User: The target is prefoldin subunit 4 from Piroplasmida.

Target sequence: MDYEVSEEDHKKIIEFSLLHNKKLNLEQKLKLLKHEKNLLNDAQDEIIISLNTPLFHIGECFMKLTDEELELELKDKSEKLDTEIEKLTNSLQENIKESSNLKAQLYNKFGNRINLDS

Starting binder: SDLYVPVQLLPSDDPDNDVYRGRVELASGREITFLVRAPRGQSERAFRAALISALIEEIIRLNQ

Computed backbone of the complex, before any changes:
Amino acid sequence: MDYEVSEEDHKKIIEFSLLHNKKLNLEQKLKLLKHEKNLLNDAQDEIIISLNTPLFHIGECFMKLTDEELELELKDKSEKLDTEIEKLTNSLQENIKESSNLKAQLYNKFGNRINLDS
Amino acid sequence: SDLYVPVQLLPSDDPDNDVYRGRVELASGREITFLVRAPRGQSERAFRAALISALIEEIIRLNQ
Repeated sequence: MDYEVSEEDHKKIIEFSLLHNKKLNLEQKLKLLKHEKNLLNDAQDEIIISLNTPLFHIGECFMKLTDEELELELKDKSEKLDTEIEKLTNSLQENIKESSNLKAQLYNKFGNRINLDS
Repeated sequence: SDLYVPVQLLPSDDPDNDVYRGRVELASGREITFLVRAPRGQSERAFRAALISALIEEIIRLNQ
């Protein structure tokens, strides 16, 4: 039972390899964005705790930063990160779906003669 | 509840911006210093937003 690799099959194997590389890139970007989100959350906690601590301002020029202004800027940064994380998460889910479909097609045709799990 | 940030104008050769150093002591005792590059003619509200953004980004940078 010899099977020939058609041009279409070759294109599918190339497409799967491209999807795998894209998956790795998306996973790395998501890891970095989620870490950045954690750092933003930690920064928010540090800043909010400081709003409840008296500050002494003697002999220097100061800018007064209200809690409303601080919360607005923190919210803006958080929303931008959440939007990008959601965008990349959706792209990763579509990648996984497409890869699984191609993997199933190739394994149905070639069985254990190929290995796509690396 | 307000945060008071000492700011200091620094020498700069930038034709369009002034450069400020902000300093904040957080409740943890941690002292954060950061730079703000601010266009001349910017509103006070826009400057305060830039100050807040620079503080946030410096805390993030230090915690990486």

All structures and outcomes here come from computational prediction, not measurement.

What does Arg30Asn+Glu57Pro in the binder do to the interaction?

Reply: It is predicted to loosen it greatly, so the starting design remains the incumbent. Arg30, on the binder's third strand, forms a salt bridge with target Glu46, and helical Glu57 forms one with target Lys77. The variant cannot be placed reliably. Both charges go, and proline may also distort the helix.

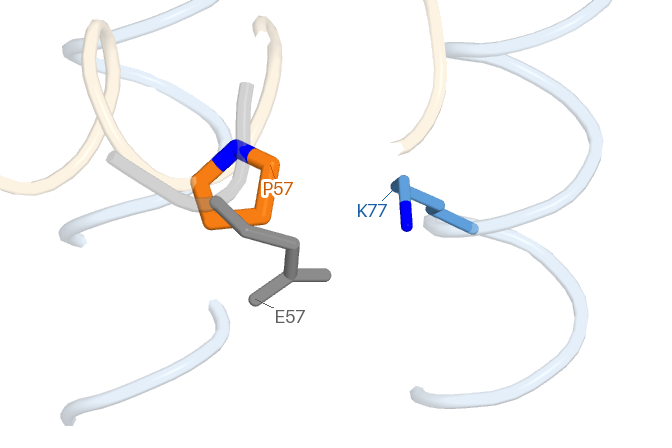
Glu57Pro overlaid on the earlier pose near Lys77, with the old side chain gray, the new one orange and target residues blue. The close-ups each come from a single predicted structure, whose polar contacts are dashed; the text goes by what most predictions agree on, which may be fewer bonds.

User: Is Tyr4Glu+Pro6Glu+Glu44Trp+Arg48Lys expected to bind better or worse than the incumbent?

Reply: Better, by prediction, and it becomes the incumbent. On the binder's first strand, positions 4 and 6 still touch target Lys64 and Phe62, respectively. In the helix, Trp44 rests against target Met63, which glutamate only grazed. Lys48 keeps the salt bridge to target Glu69 and trades contact with Leu65 for a hydrogen bond to the Lys64 backbone. These gains may outweigh salt bridges lost elsewhere, though no replacement can be credited alone.

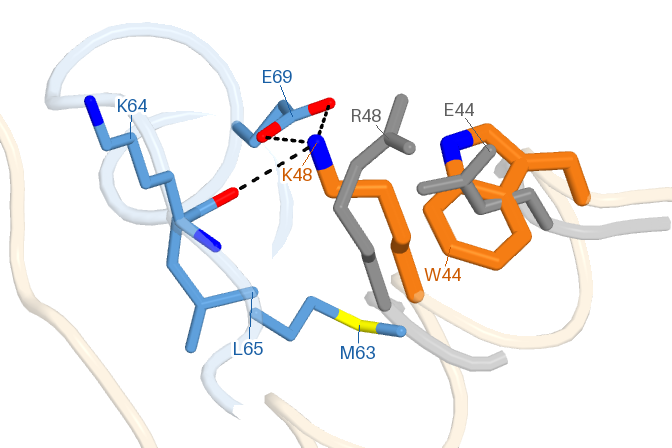
Arg48Lys and Glu44Trp with target Met63, Lys64, Leu65 and Glu69.

User: Is Glu6Arg+Ile60Ala predicted to bind more weakly or more strongly?

Reply: Much more weakly, by prediction. In the incumbent, Glu6 touches target Phe62, and helical Ile60 meets target Leu39 and Leu40. No dependable pose emerges for the variant. Alanine would leave those leucines less covered, but the charge reversal could also matter.

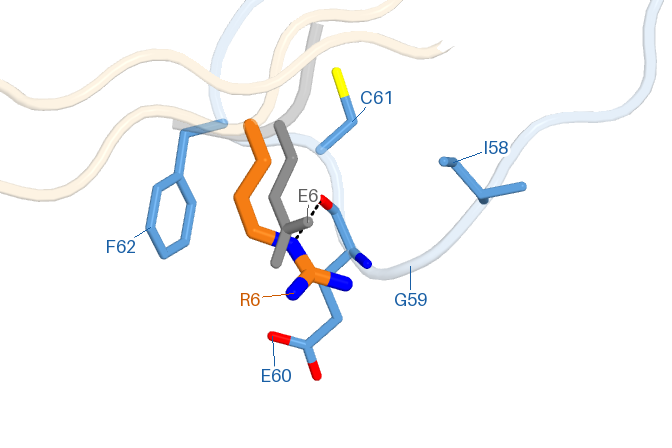
Glu6Arg near target Glu60, Cys61 and Phe62.

User: What is the expected outcome of Leu3Phe+Leu26Arg?

Reply: Diminished binding is expected. Binder Leu3 pairs its backbone with target Leu65 and touches Leu70, while Leu26, on the second strand, lies against target Glu46. Arginine might seem suited to that acid, but the variant's placement is too uncertain to explain the loss.

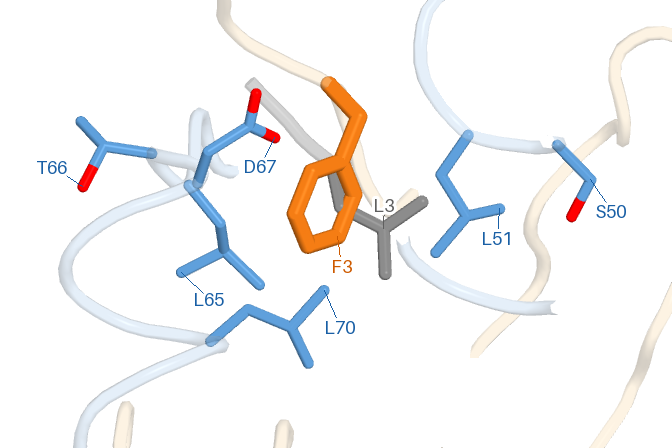
Leu3Phe near target Leu51, Leu65 and Leu70.

User: Does Arg30His outperform the incumbent?

Reply: No, predicted binding is on par, and the incumbent stays. The salt bridge to target Glu46 becomes a hydrogen bond, and binder Glu4 gains one to target His57. A polar partner for Glu46 appears sufficient, even without a full charge.

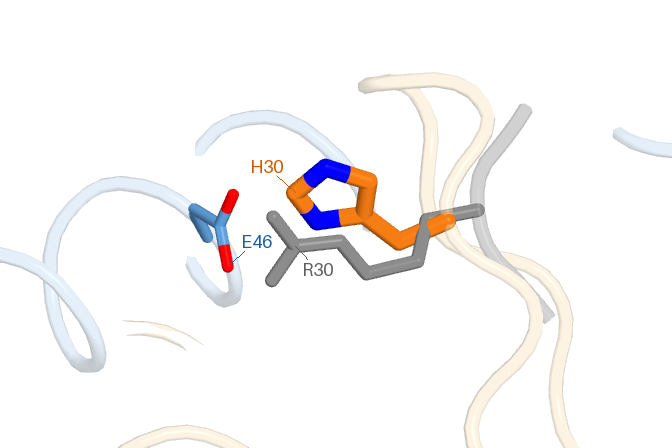
Arg30His with target Glu46.

User: What does Glu6Tyr+Ser53Asp do to the interaction?

Reply: It loosens it in the prediction. Binder Glu6 adjoins target Phe62, and helical Ser53 hydrogen-bonds to target Lys77. An aromatic ring and an acid look like reasonable partners for them, yet the binding arrangement is left unresolved, and with it the cause.

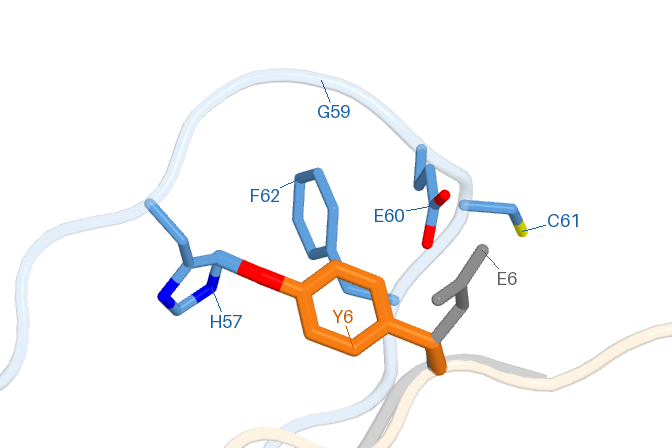
Glu6Tyr near target His57, Glu60 and Phe62.

User: Is predicted binding better or worse with Ile60Met?

Reply: Better, as modelled, making this the incumbent. Methionine keeps the contacts with target Leu39 and Leu40 and also reaches Glu36, while binder Asn63 gains a hydrogen bond to target Glu46. A longer, flexible hydrophobic side chain seems to fit this stretch of target helix well.

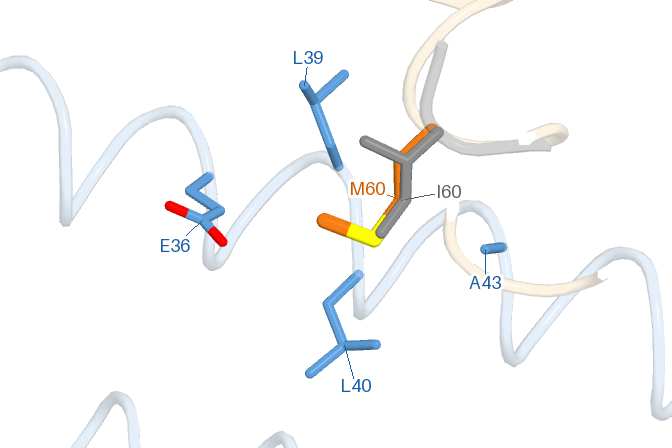
Ile60Met with target Glu36, Leu39 and Leu40.

User: Would Leu3Met+Ala27Ile be expected to bind more weakly or more strongly?

Reply: More weakly, as computed. Met3 retains leucine's contacts and adds target Ile47. In the binder's loop, Ile27 touches target Ile49, Ser50 and Thr53 as alanine does, keeping the backbone hydrogen bond to Ser50. The contacts do not explain the decline.

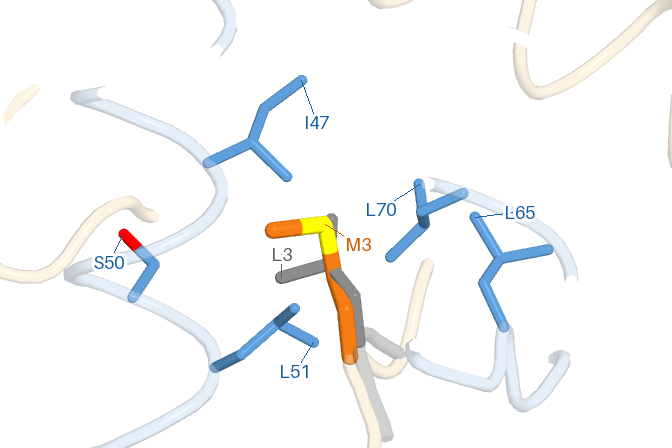
Leu3Met with target Ile47, Leu65 and Leu70.

User: What should be expected from Leu3Phe+Val5Ala+Leu26Ile+Ile56Val?

Reply: Greatly diminished binding is predicted. Phe3 meets target Ile47 and Leu65 but loses Leu70 and the backbone bond to Leu65. Ala5 keeps its backbone bond to target Met63 but no longer reaches Leu65. Helical Val56 holds target Leu74 while losing Glu73 and Lys77, and position 26 stays peripheral. Weakening the strand pairing and helix packing together plausibly explains the drop.

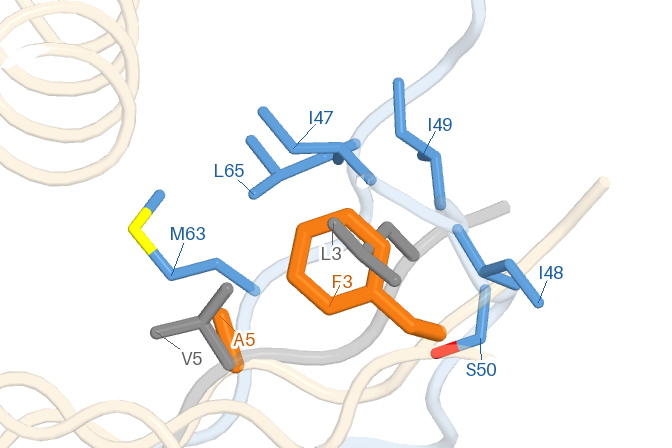
Leu3Phe and Val5Ala near target Ile47, Met63 and Leu65, with the old binder overlaid on the new pose.

User: Does Glu4Tyr+Glu6Pro+Trp44Glu+Lys48Arg outperform the incumbent?

Reply: No, it is predicted to underperform. These replacements restore the starting residues. Tyr4 keeps target Phe62 and Lys64, Pro6 adds His57 and Glu60, and Arg48 regains Leu65. However, position 44 largely lets go of target Met63, and the bond from 48 to the Lys64 backbone disappears. Binder Asp2 regains its salt bridge to Lys64 but also nears the like-charged target Asp67. The result supports the earlier replacements as a set.

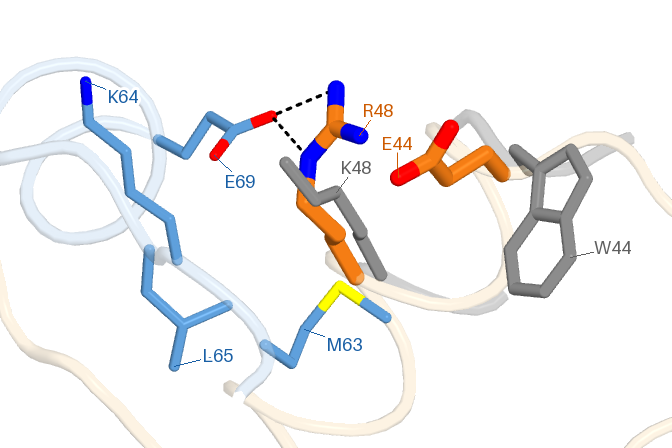
Lys48Arg and Trp44Glu with target Met63, Lys64, Leu65 and Glu69.

User: What does Ala27Gln+Ile52Tyr do to the interaction?

Reply: It is predicted to loosen it sharply. Gln27 adds a hydrogen bond to target Thr53. Helical Tyr52 keeps isoleucine's contacts with target Leu65, Glu69, Leu70 and Glu73, and bonds to the backbone of Leu65 and Thr66. Meanwhile, binder Leu3 loses Leu70 and Lys48 loses its bond to the Lys64 backbone. The bulky ring may crowd these neighbors, though its effect is not isolated.

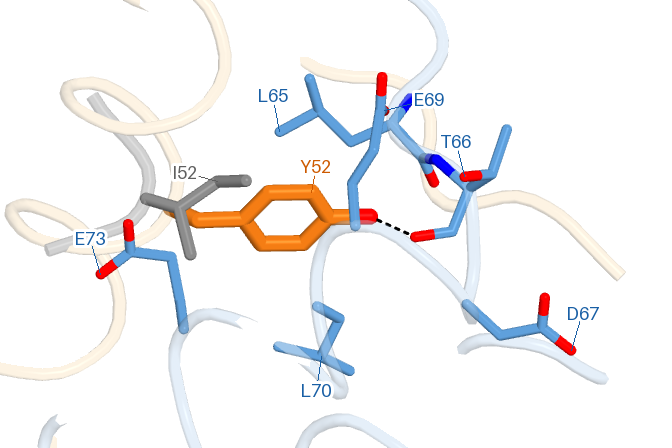
Ile52Tyr with target Leu65, Thr66, Glu69, Leu70 and Glu73.

User: Does Ile56Met leave modelled binding better or worse?

Reply: Worse, according to the prediction. Methionine keeps target Leu74 and Lys77 and reaches Leu40, Ala43 and Ile47, but gives up Glu73. Isoleucine's size and branched shape may suit this site better than a longer reach does.

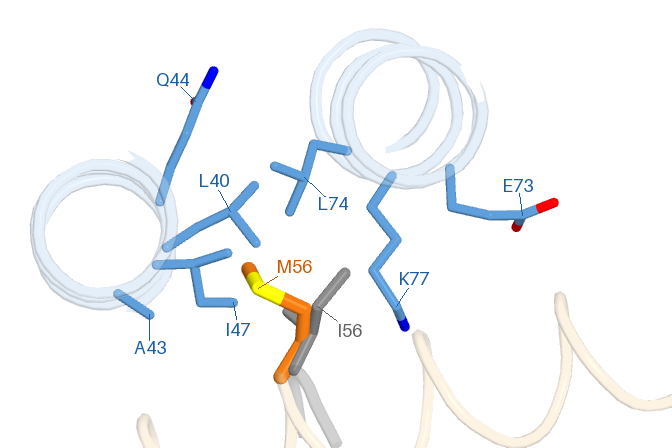
Ile56Met among target Leu40, Ile47, Glu73, Leu74 and Lys77.

User: Is Asp2Ser+Glu57Asp predicted to bind more weakly or more strongly?

Reply: More strongly, as modelled, and it takes over as incumbent. Binder Asp2 lay against target Lys64, whereas serine only brushes that area. Asp57 preserves the salt bridge to target Lys77. Removing an acid near target Asp67 might ease repulsion, but the contacts offer no clear explanation.

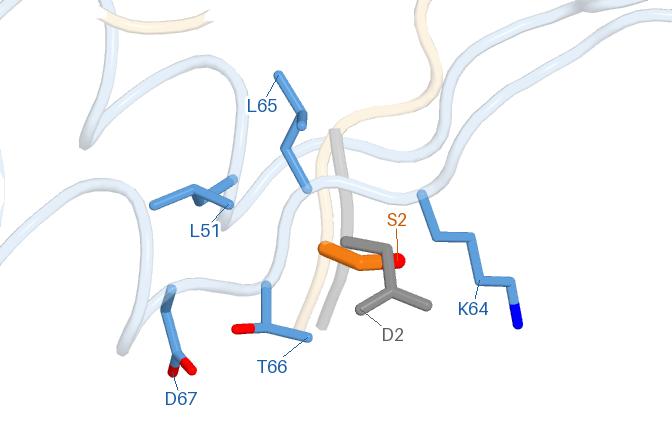
Asp2Ser near target Lys64, Thr66 and Asp67.

User: What is the expected outcome of Leu3Ala+Glu25Asp?

Reply: Binding is expected to diminish. Ala3 keeps the backbone bond to target Leu65 and touches Leu51, but loses Leu70. Binder Ser1 also loses its backbone bond to target Asp67. Position 25, on the second strand, only skims the target either way, so a less secure first strand is the likelier cause.

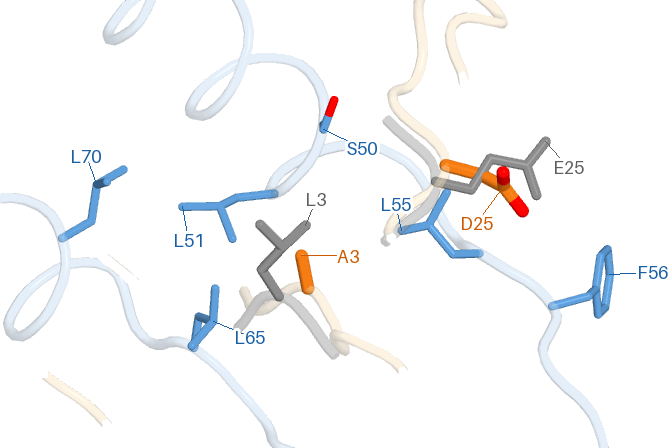
Leu3Ala and Glu25Asp near target Leu51, Leu55, Leu65 and Leu70.

User: Does Leu3Phe+Val7Thr+Arg30Leu+Lys48Arg outperform the incumbent?

Reply: No, its computed binding is weaker. Phe3 adds contacts with target Leu51 and Leu65, Thr7 keeps the backbone bond to Cys61, and Arg48 retains its bonds to Glu69 and Lys64. But Leu30 abandons target Glu46, and binder Ala27 slips away from target Ile49 and Thr53. Losing a polar partner for Glu46 may contribute, given that histidine was tolerated there.

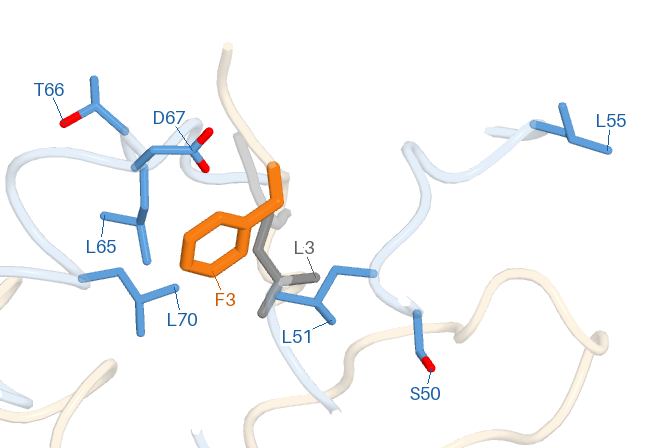
Leu3Phe with target Leu51, Leu65 and Leu70.

User: What does Ala49Arg+Leu51Ala do to the interaction?

Reply: It is predicted to tighten it, giving a new incumbent. Both positions lie in the binder's helix. Arg49 forms a salt bridge with target Glu73, which alanine scarcely reached. Ala51 gives up leucine's contact with target Leu65 and only grazes Met63. The new charge pair plausibly outweighs that loss, although neither replacement appears alone.

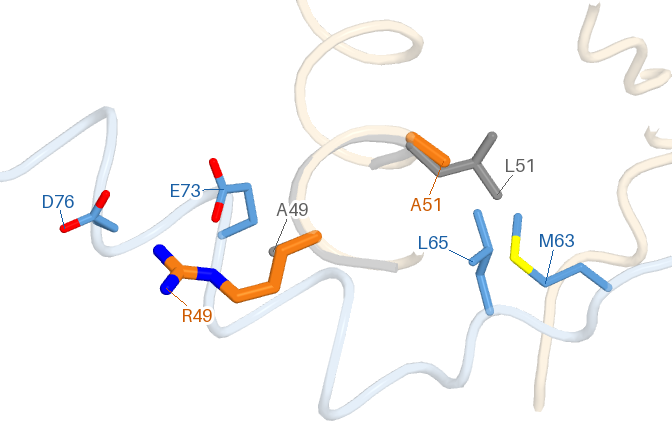
Leu51Ala and Ala49Arg with target Met63, Leu65 and Glu73.

User: Which design is best overall, and what does this target want from a binder?

Reply: That last design is best, with a confidently modelled interface and far stronger predicted binding than the start. It carries Asp2Ser+Tyr4Glu+Pro6Glu+Glu44Trp+Arg48Lys+Ala49Arg+Leu51Ala+Glu57Asp+Ile60Met.

Final binder: SSLEVEVQLLPSDDPDNDVYRGRVELASGREITFLVRAPRGQSWRAFKRAAISALIDEIMRLNQ

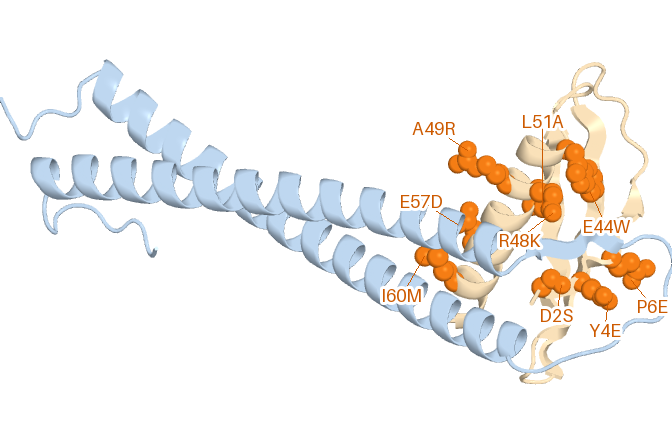
The final complex, with the target pale blue, the binder pale orange and side chains that differ from the start as orange spheres.

The predictions favor a binder strand whose positions 1, 3, 5 and 7 pair through the backbone with target Asp67, Leu65, Met63 and Cys61. Medium-sized hydrophobic side chains suit it, notably Leu3 and Val5. Along the binder's helix, the preferred packing uses Trp44 against target Met63, Ile52 against Leu65 and Leu70, Ile56 against Leu74, and the longer Met60 against Leu39 and Leu40.

Around that core, the predictions favor complementary polar groups: binder Lys48 and Arg49 for target Glu69 and Glu73, Asp57 for Lys77, and arginine or histidine at 30 for Glu46.

They disfavor methionine at binder position 56. Less certainly, since these changes came in combinations, they argue against replacing Leu3, enlarging 27 or 52, shrinking 5, 56 or 60, and putting proline in the helix. Extra contacts help only when the overall fit suits them, as several designs gain contacts yet are predicted to bind worse.